User: How does this 65-residue minibinder sit on its target, the bacterial UPF0102 protein UY78_C0012G0010?

Target: MPSPKRQIGDLGEGVACKYLETKGFRILERNYLRKWGEIDIVAEKAKTLYFVEVKTVSREPREMAASPISRGEPGSGHRPEENVHYRKVQRLRRAIQTYILDRKIKDSQEWQFDIVCVYLDEANKKAKVEVLENIIL

Starting design: QPPSTPEGMMRYFEMLMRRIARLQDELRRLLREAARAGGRERAELLRRAAEVKRQLAEAILQMPN

Here is the predicted structure of the unmutated complex.
Amino acid sequence: MPSPKRQIGDLGEGVACKYLETKGFRILERNYLRKWGEIDIVAEKAKTLYFVEVKTVSREPREMAASPISRGEPGSGHRPEENVHYRKVQRLRRAIQTYILDRKIKDSQEWQFDIVCVYLDEANKKAKVEVLENIIL
Amino acid sequence: QPPSTPEGMMRYFEMLMRRIARLQDELRRLLREAARAGGRERAELLRRAAEVKRQLAEAILQMPN
Repeated sequence: MPSPKRQIGDLGEGVACKYLETKGFRILERNYLRKWGEIDIVAEKAKTLYFVEVKTVSREPREMAASPISRGEPGSGHRPEENVHYRKVQRLRRAIQTYILDRKIKDSQEWQFDIVCVYLDEANKKAKVEVLENIIL
Repeated sequence: QPPSTPEGMMRYFEMLMRRIARLQDELRRLLREAARAGGRERAELLRRAAEVKRQLAEAILQMPN
């Protein structure tokens, strides 16, 4: 059985995928993982690729989630903040670049990075979605 | 400090999203200005843009997942 943290994240990602599909997106991949970075969702709409990070908050009290991105490195308290910021952004950039190379995406292909925030109310079986579009990395 | 209640946590995330949106607007403005500037002025604008990018990444990282 996955941890409560994993369960919340899985629910949020599922909600995000459903939300995107109702808005006309096609989900190409989920959980694209590499040693140095990951992409939660890759989607397409109107000839544009969307690299999506999903952030989930639950109305239900749960153990605090520690994502690979939020922790970045185990020594966050011992590392300069510039190094933590730089490494986390570079890991995401590297994952996107790797995806583009792996899937032989043309240089002319438009793409953007979005953050989808999912607010879960499991008791009432409700979810709210907000999107931060086209984040500059 | 992130709050411990679900309602407080939702408000905290909404505050972070608004901060991220504001930082993105400022970053776009600085980059537009830098594109039209030269020399020392361009370097200063790009230095400010780099600081805004740092703050943006920090705000994104404060969102738990």

Advisor: It uses two helices. Along helix 1, binder M10, F13 and E14 gather around target Y119, binder M17 and I20 cover target L132, and binder Q24, L27 and R28 meet the target's C-terminal loop. On helix 2, binder K53 hydrogen-bonds to the backbone of target L137, while binder I60 and L61 rest against target I115 and K88, respectively. All structures and outcomes here are predictions, with no measured affinities behind them.

User: What happens with E14→Q in helix 1 and A57→L in helix 2?

Advisor: This mutant ranks higher and becomes the parent, the design that further mutations build on and are compared with. Glutamine keeps the contact with target Y119 while removing a negative charge. Alanine 57 lies against target H85, whereas leucine only grazes target I136. Binder P6 also picks up target E60. These contacts offer no clear explanation, and neither mutation can be credited alone.

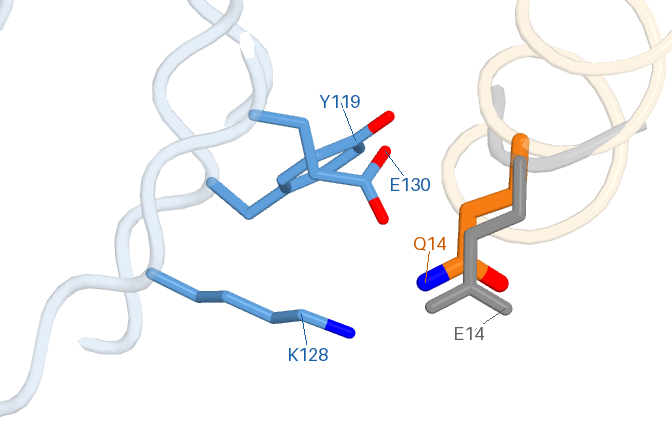
E14→Q near target Y119, K128 and E130, with the old side chain gray, the new one orange and target residues blue. Throughout, dashed lines are the polar contacts of just the one model drawn; the text follows the consensus of the predictions, so the two can differ.

User: What about P6→R with K53→T?

Advisor: The pair ranks far lower, so the parent stays. In the parent, P6 at the start of helix 1 nestles against target R59, E60 and P61, while binder K53 touches target I136 and L137 and bonds to the latter's backbone. Neither replacement can be placed reliably. Losing proline's rigidity, lysine's reach or both may be responsible.

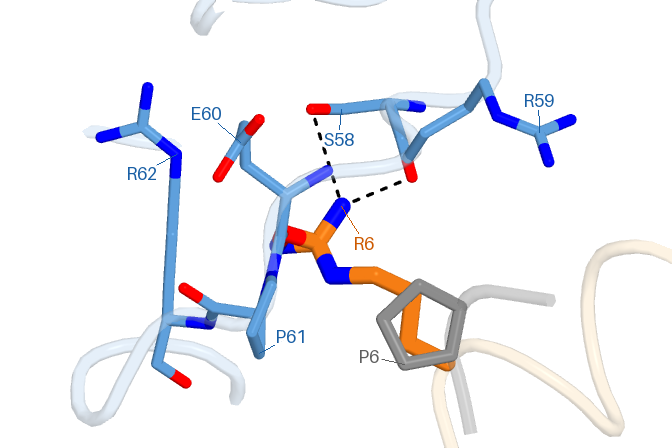
P6→R beside the target stretch from S58 to R62.

User: How does Q24→N in helix 1 fare?

Advisor: It is predicted to strengthen binding and is carried forward. Both amides hydrogen-bond to the backbone of target N134 and I136 and lie against I135, but asparagine is one carbon shorter and may hold that loop with less slack. Elsewhere, binder E7 gains a salt bridge to target R59 and binder R28 adds a hydrogen bond to target N134, while binder P6 and M10 shed some packing.

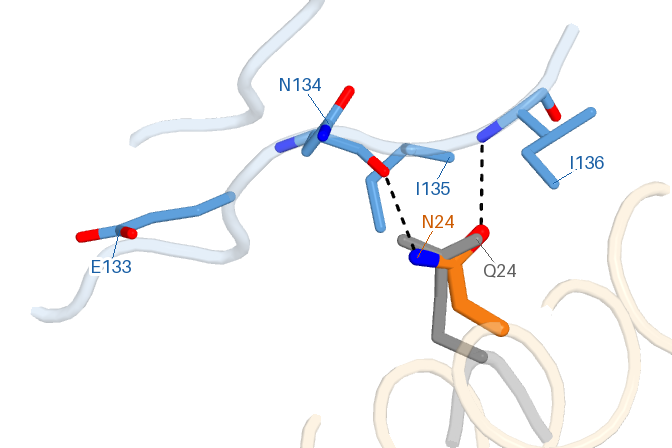
Q24→N with target E133, N134, I135 and I136.

User: And R28→L, one turn along?

Advisor: The rank is about the same, and the parent keeps arginine. Leucine retains the contact with target I136 but cannot make arginine's hydrogen bonds to target N134, which suggests that those bonds contribute little.

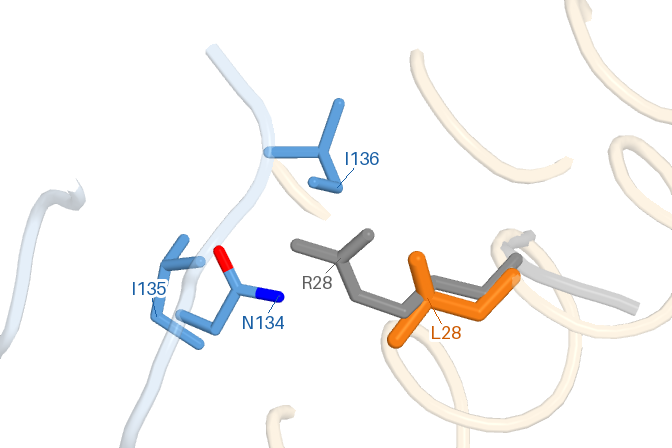
R28→L next to target N134, I135 and I136.

User: What does M17→V do in the middle of helix 1?

Advisor: The calculation favors it, and valine joins the parent. Methionine touches target C117, E130 and L132, whereas valine keeps only the two nonpolar partners, C117 and L132. A compact side chain may let the helix settle more comfortably on the target's strands. Binder M10 also regains target V57, while binder R28 loses its hydrogen bonds to target N134.

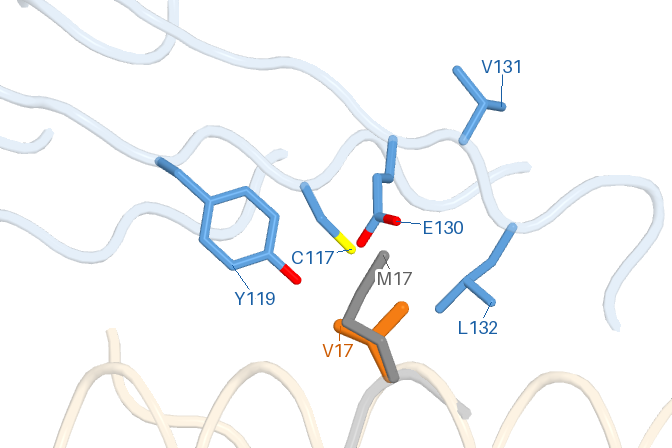
M17→V facing target C117, Y119, E130 and L132.

User: What about P64→V in the binder's tail?

Advisor: It is predicted to weaken binding, so proline remains. Proline only brushes target K55 and T56. Valine makes fuller contact with target K55, and binder M63 reaches target I115, but binder K53 stops packing against target L137. Proline's restricted backbone may shape the tail in a way that matters more than the added contact.

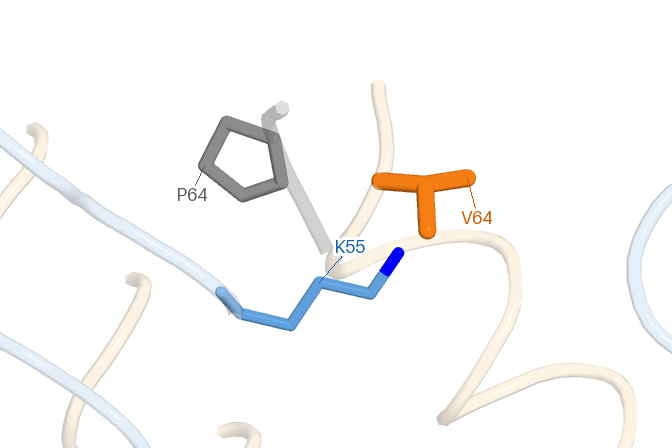
P64→V beside target K55.

User: Suppose helix 1 takes F13→N and Q14→P.

Advisor: That mutant is far inferior by the score and is set aside. The parent's F13 ring spans target K55, T56, V57, C117 and Y119, and its Q14 also leans on target Y119. Neither replacement keeps a lasting contact. The binder shifts, its M10 leaving target V57 and Y119 and its V17 leaving target C117. Removing the ring probably empties a hydrophobic patch, and proline may distort the helix, but their effects cannot be separated.

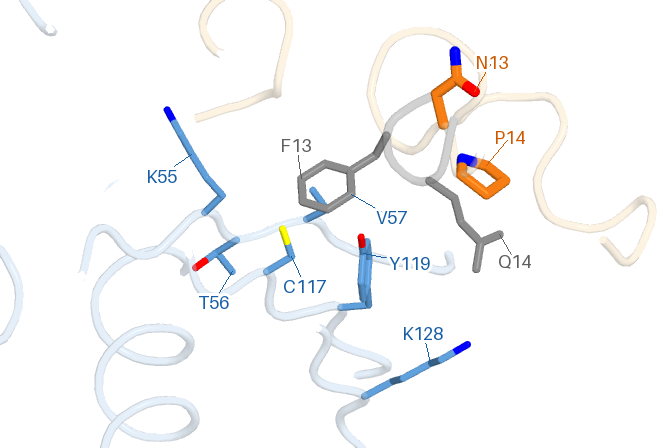
F13→N and Q14→P with target K55, T56, V57, C117 and Y119.

User: How about K53→V with M63→W?

Advisor: Together they are predicted to diminish binding sharply, and neither is kept. In the binder's tail, tryptophan extends methionine's contact with target K55 to target I115 and C117. Valine, however, falls away from the target, giving up lysine's packing and backbone bond with target L137. That loss, or crowding by tryptophan, may outweigh any relief from removing a positive charge near target R93.

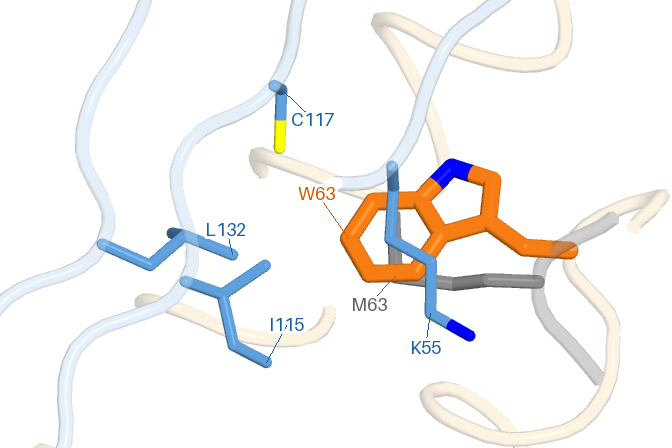
M63→W among target K55, I115, C117 and L132.

User: What comes of L31→E, late in helix 1?

Advisor: Predicted binding is essentially unchanged, and the parent stands. Leucine and glutamate both merely skim target I136, so this position seems peripheral enough to accept a charge.

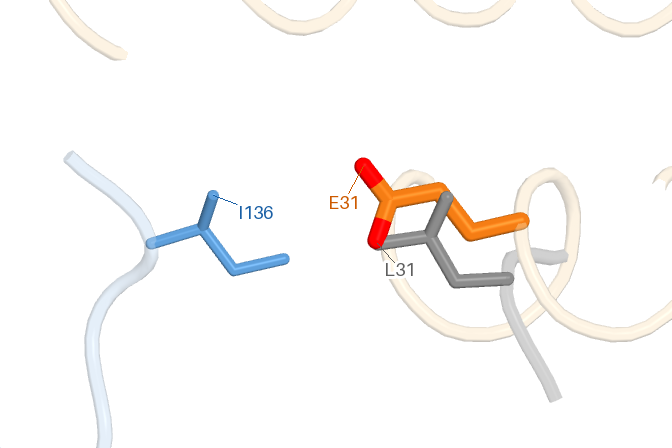
L31→E near target I136.

User: And A21→W, in the same helix?

Advisor: It ranks level with the parent and is not adopted. Alanine hardly reaches target L132, while tryptophan lies against it. Binder V17 and I20 already cover that leucine, which may be why more nonpolar surface adds nothing evident.

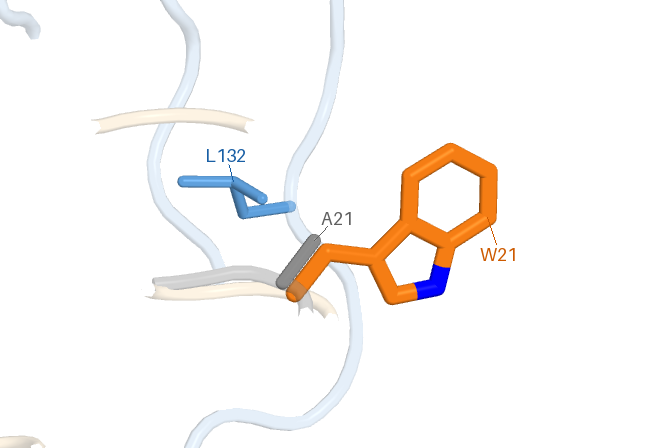
A21→W beside target L132.

User: What about M10→Y together with L57→A?

Advisor: The calculation has no real preference, so the parent is retained. Tyrosine keeps methionine's contacts with target V57, S58, R59 and Y119 and adds a hydrogen bond to the backbone of target L120. Leucine 57, which in this parent sits against target V89 and L137, gives way to an alanine that scarcely reaches V89. A gain may offset a loss, or both changes may be neutral.

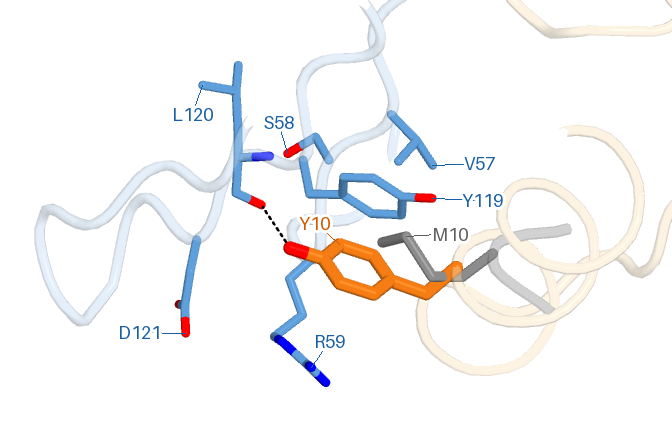
M10→Y with target V57, S58, R59, Y119 and L120.

User: How does Q14→L compare?

Advisor: It ranks lower, and glutamine stays. Both side chains rest on target Y119, so the contacts do not explain the difference. With target K128 and E130 nearby, a neutral polar group may suit this spot better than a purely hydrophobic one.

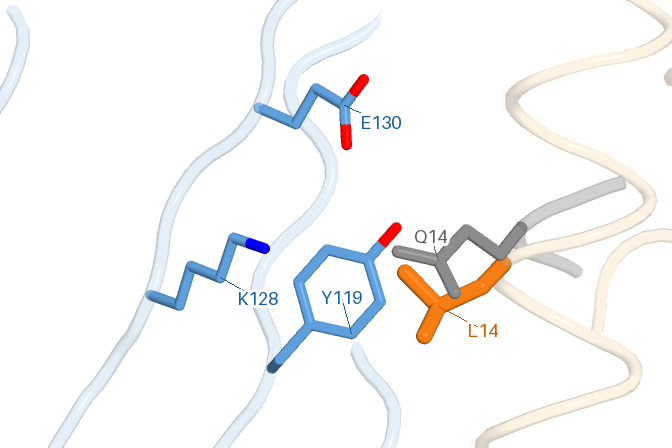
Q14→L near target Y119, K128 and E130.

User: What happens with T5→V in the opening loop and L56→Y in helix 2?

Advisor: The pair is strongly disfavored by the calculation and is dropped. Binder position 5 has no stable contact with the target either way. Leucine 56 lightly touches target I135 and I136, whereas tyrosine presses on I135 and hydrogen-bonds to the I136 backbone. Binder N24 loses its own bond to that backbone, so the ring may be intruding, though losing a threonine that could cap helix 1 may also matter.

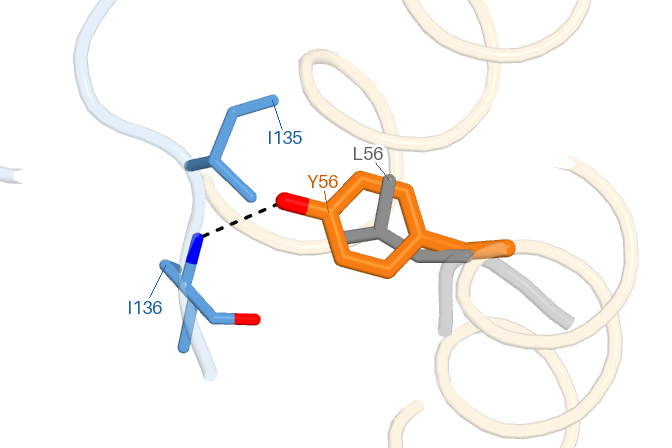
L56→Y beside target I135 and I136.

User: And L56→F by itself?

Advisor: This mutant ranks far below the parent, which keeps leucine. Phenylalanine makes firmer contact with target I135, but helix 2 rearranges its other contacts. Binder L57 and L61 gain target H85 and V84, while binder K53 and I60 lose their packing against target L137 and I115. A rigid ring here seems to push the helix out of a better fit.

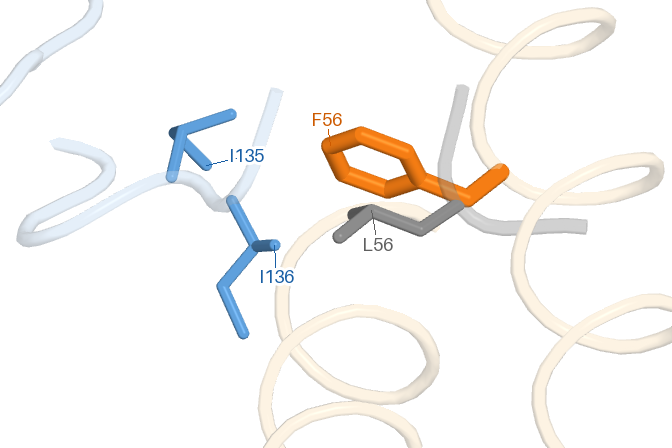
L56→F with target I135 and I136.

User: What does L31→F do?

Advisor: It is comparable by the score and is not carried forward. The ring turns leucine's glancing touch on target I136 into real packing, yet fares much like glutamate, again suggesting a tolerant edge position.

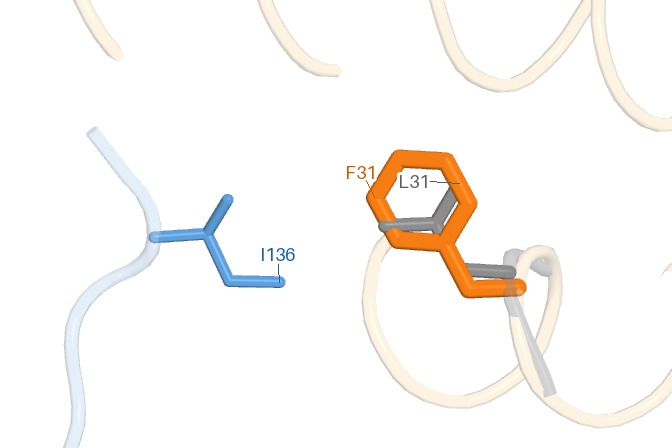
L31→F next to target I136.

User: How about L56→K and E58→V, both in helix 2?

Advisor: The rank hardly moves, so the parent is unchanged. Lysine lies along target I135 and bonds to the I136 backbone, as tyrosine does, but its flexible chain may fit without crowding. Valine 58 just brushes target H85, where glutamate has no regular partner.

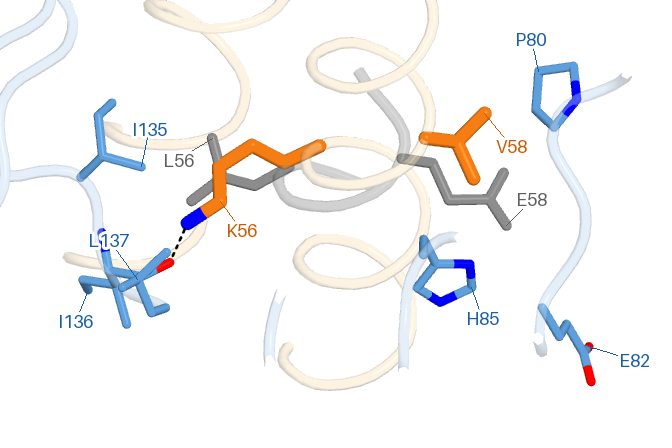
L56→K and E58→V with target H85, I135, I136 and L137.

User: What about V17→S?

Advisor: Predicted binding stays about the same, and valine is kept. Serine still touches target L132 and trades the contact with target C117 for a hydrogen bond to target E130. Since valine outranks methionine and serine matches valine, small size may matter more here than hydrophobicity.

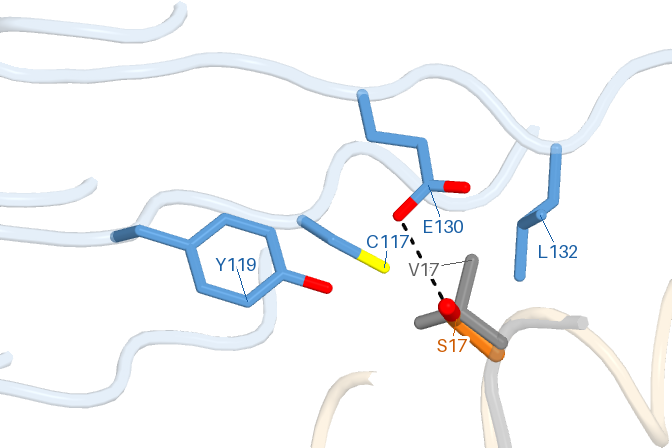
V17→S facing target C117, Y119, E130 and L132.

User: And L56→G?

Advisor: It ranks alongside the parent, which stays as it is. Glycine gives up leucine's faint contacts with target I135 and I136 at no apparent cost. The position therefore seems to need little from its side chain, provided there is no bulky ring.

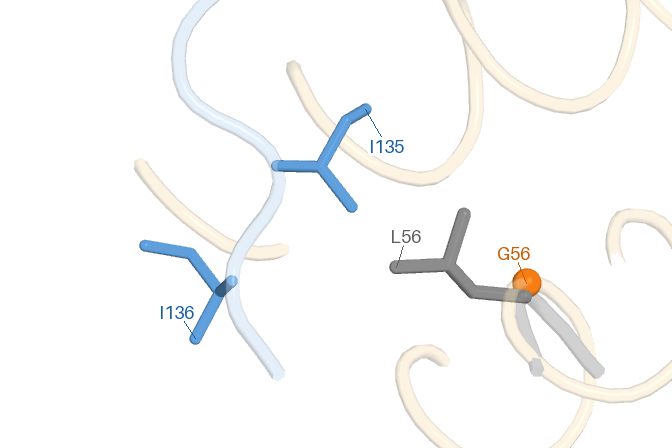
L56→G near target I135 and I136.

User: Which design ranks highest overall?

Advisor: The parent carrying E14→Q, M17→V, Q24→N and A57→L. It ranks far above the starting design, and its interface is predicted with confidence.

Its sequence is: QPPSTPEGMMRYFQMLVRRIARLNDELRRLLREAARAGGRERAELLRRAAEVKRQLLEAILQMPN

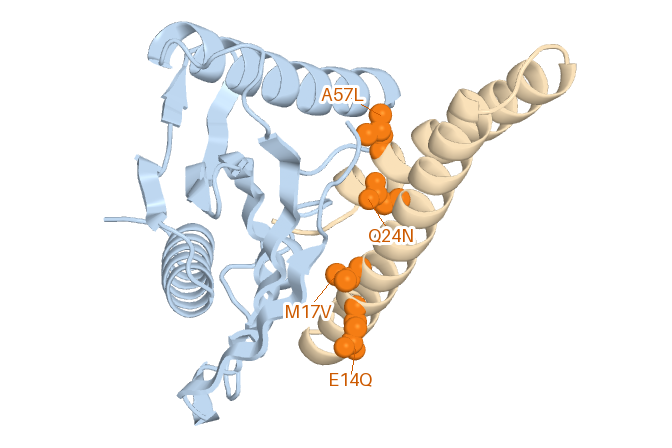
The whole final complex, with the target pale blue, the binder pale orange and the side chains changed by E14→Q, M17→V, Q24→N and A57→L as orange spheres.

User: What does this target want from a binder?

Advisor: The predictions favor a nonpolar face on helix 1 laid over target V57, C117, Y119 and L132. Binder M10, the aromatic F13 and I20 supply it, with a small residue, valine or serine, at 17. Beside that patch, glutamine is preferred to leucine at binder position 14, and binder R18 forms a salt bridge with target E130.

At the target's C-terminal loop, they favor hydrogen bonds to the backbone. Asparagine at binder position 24 suits target N134 and I136 better than glutamine does, and binder K53 reaches target L137. Hydrophobic side chains complete the modelled interface: binder L27 on target I136, binder L57 and L61 around target V89, and binder I60 on target I115. The case for keeping binder F13 and K53 rests on their contacts and on paired mutations, so their individual worth is uncertain.

The calculation disfavors an aromatic ring at binder position 56 and valine in place of binder P64. Arginine at 6, proline at 14 and tryptophan at 63 also warrant caution, though each appears only in a pair. Larger side chains at binder positions 21 and 31 add contact with no predicted gain in binding, so preserving the fit of both helices appears to matter more than covering extra surface.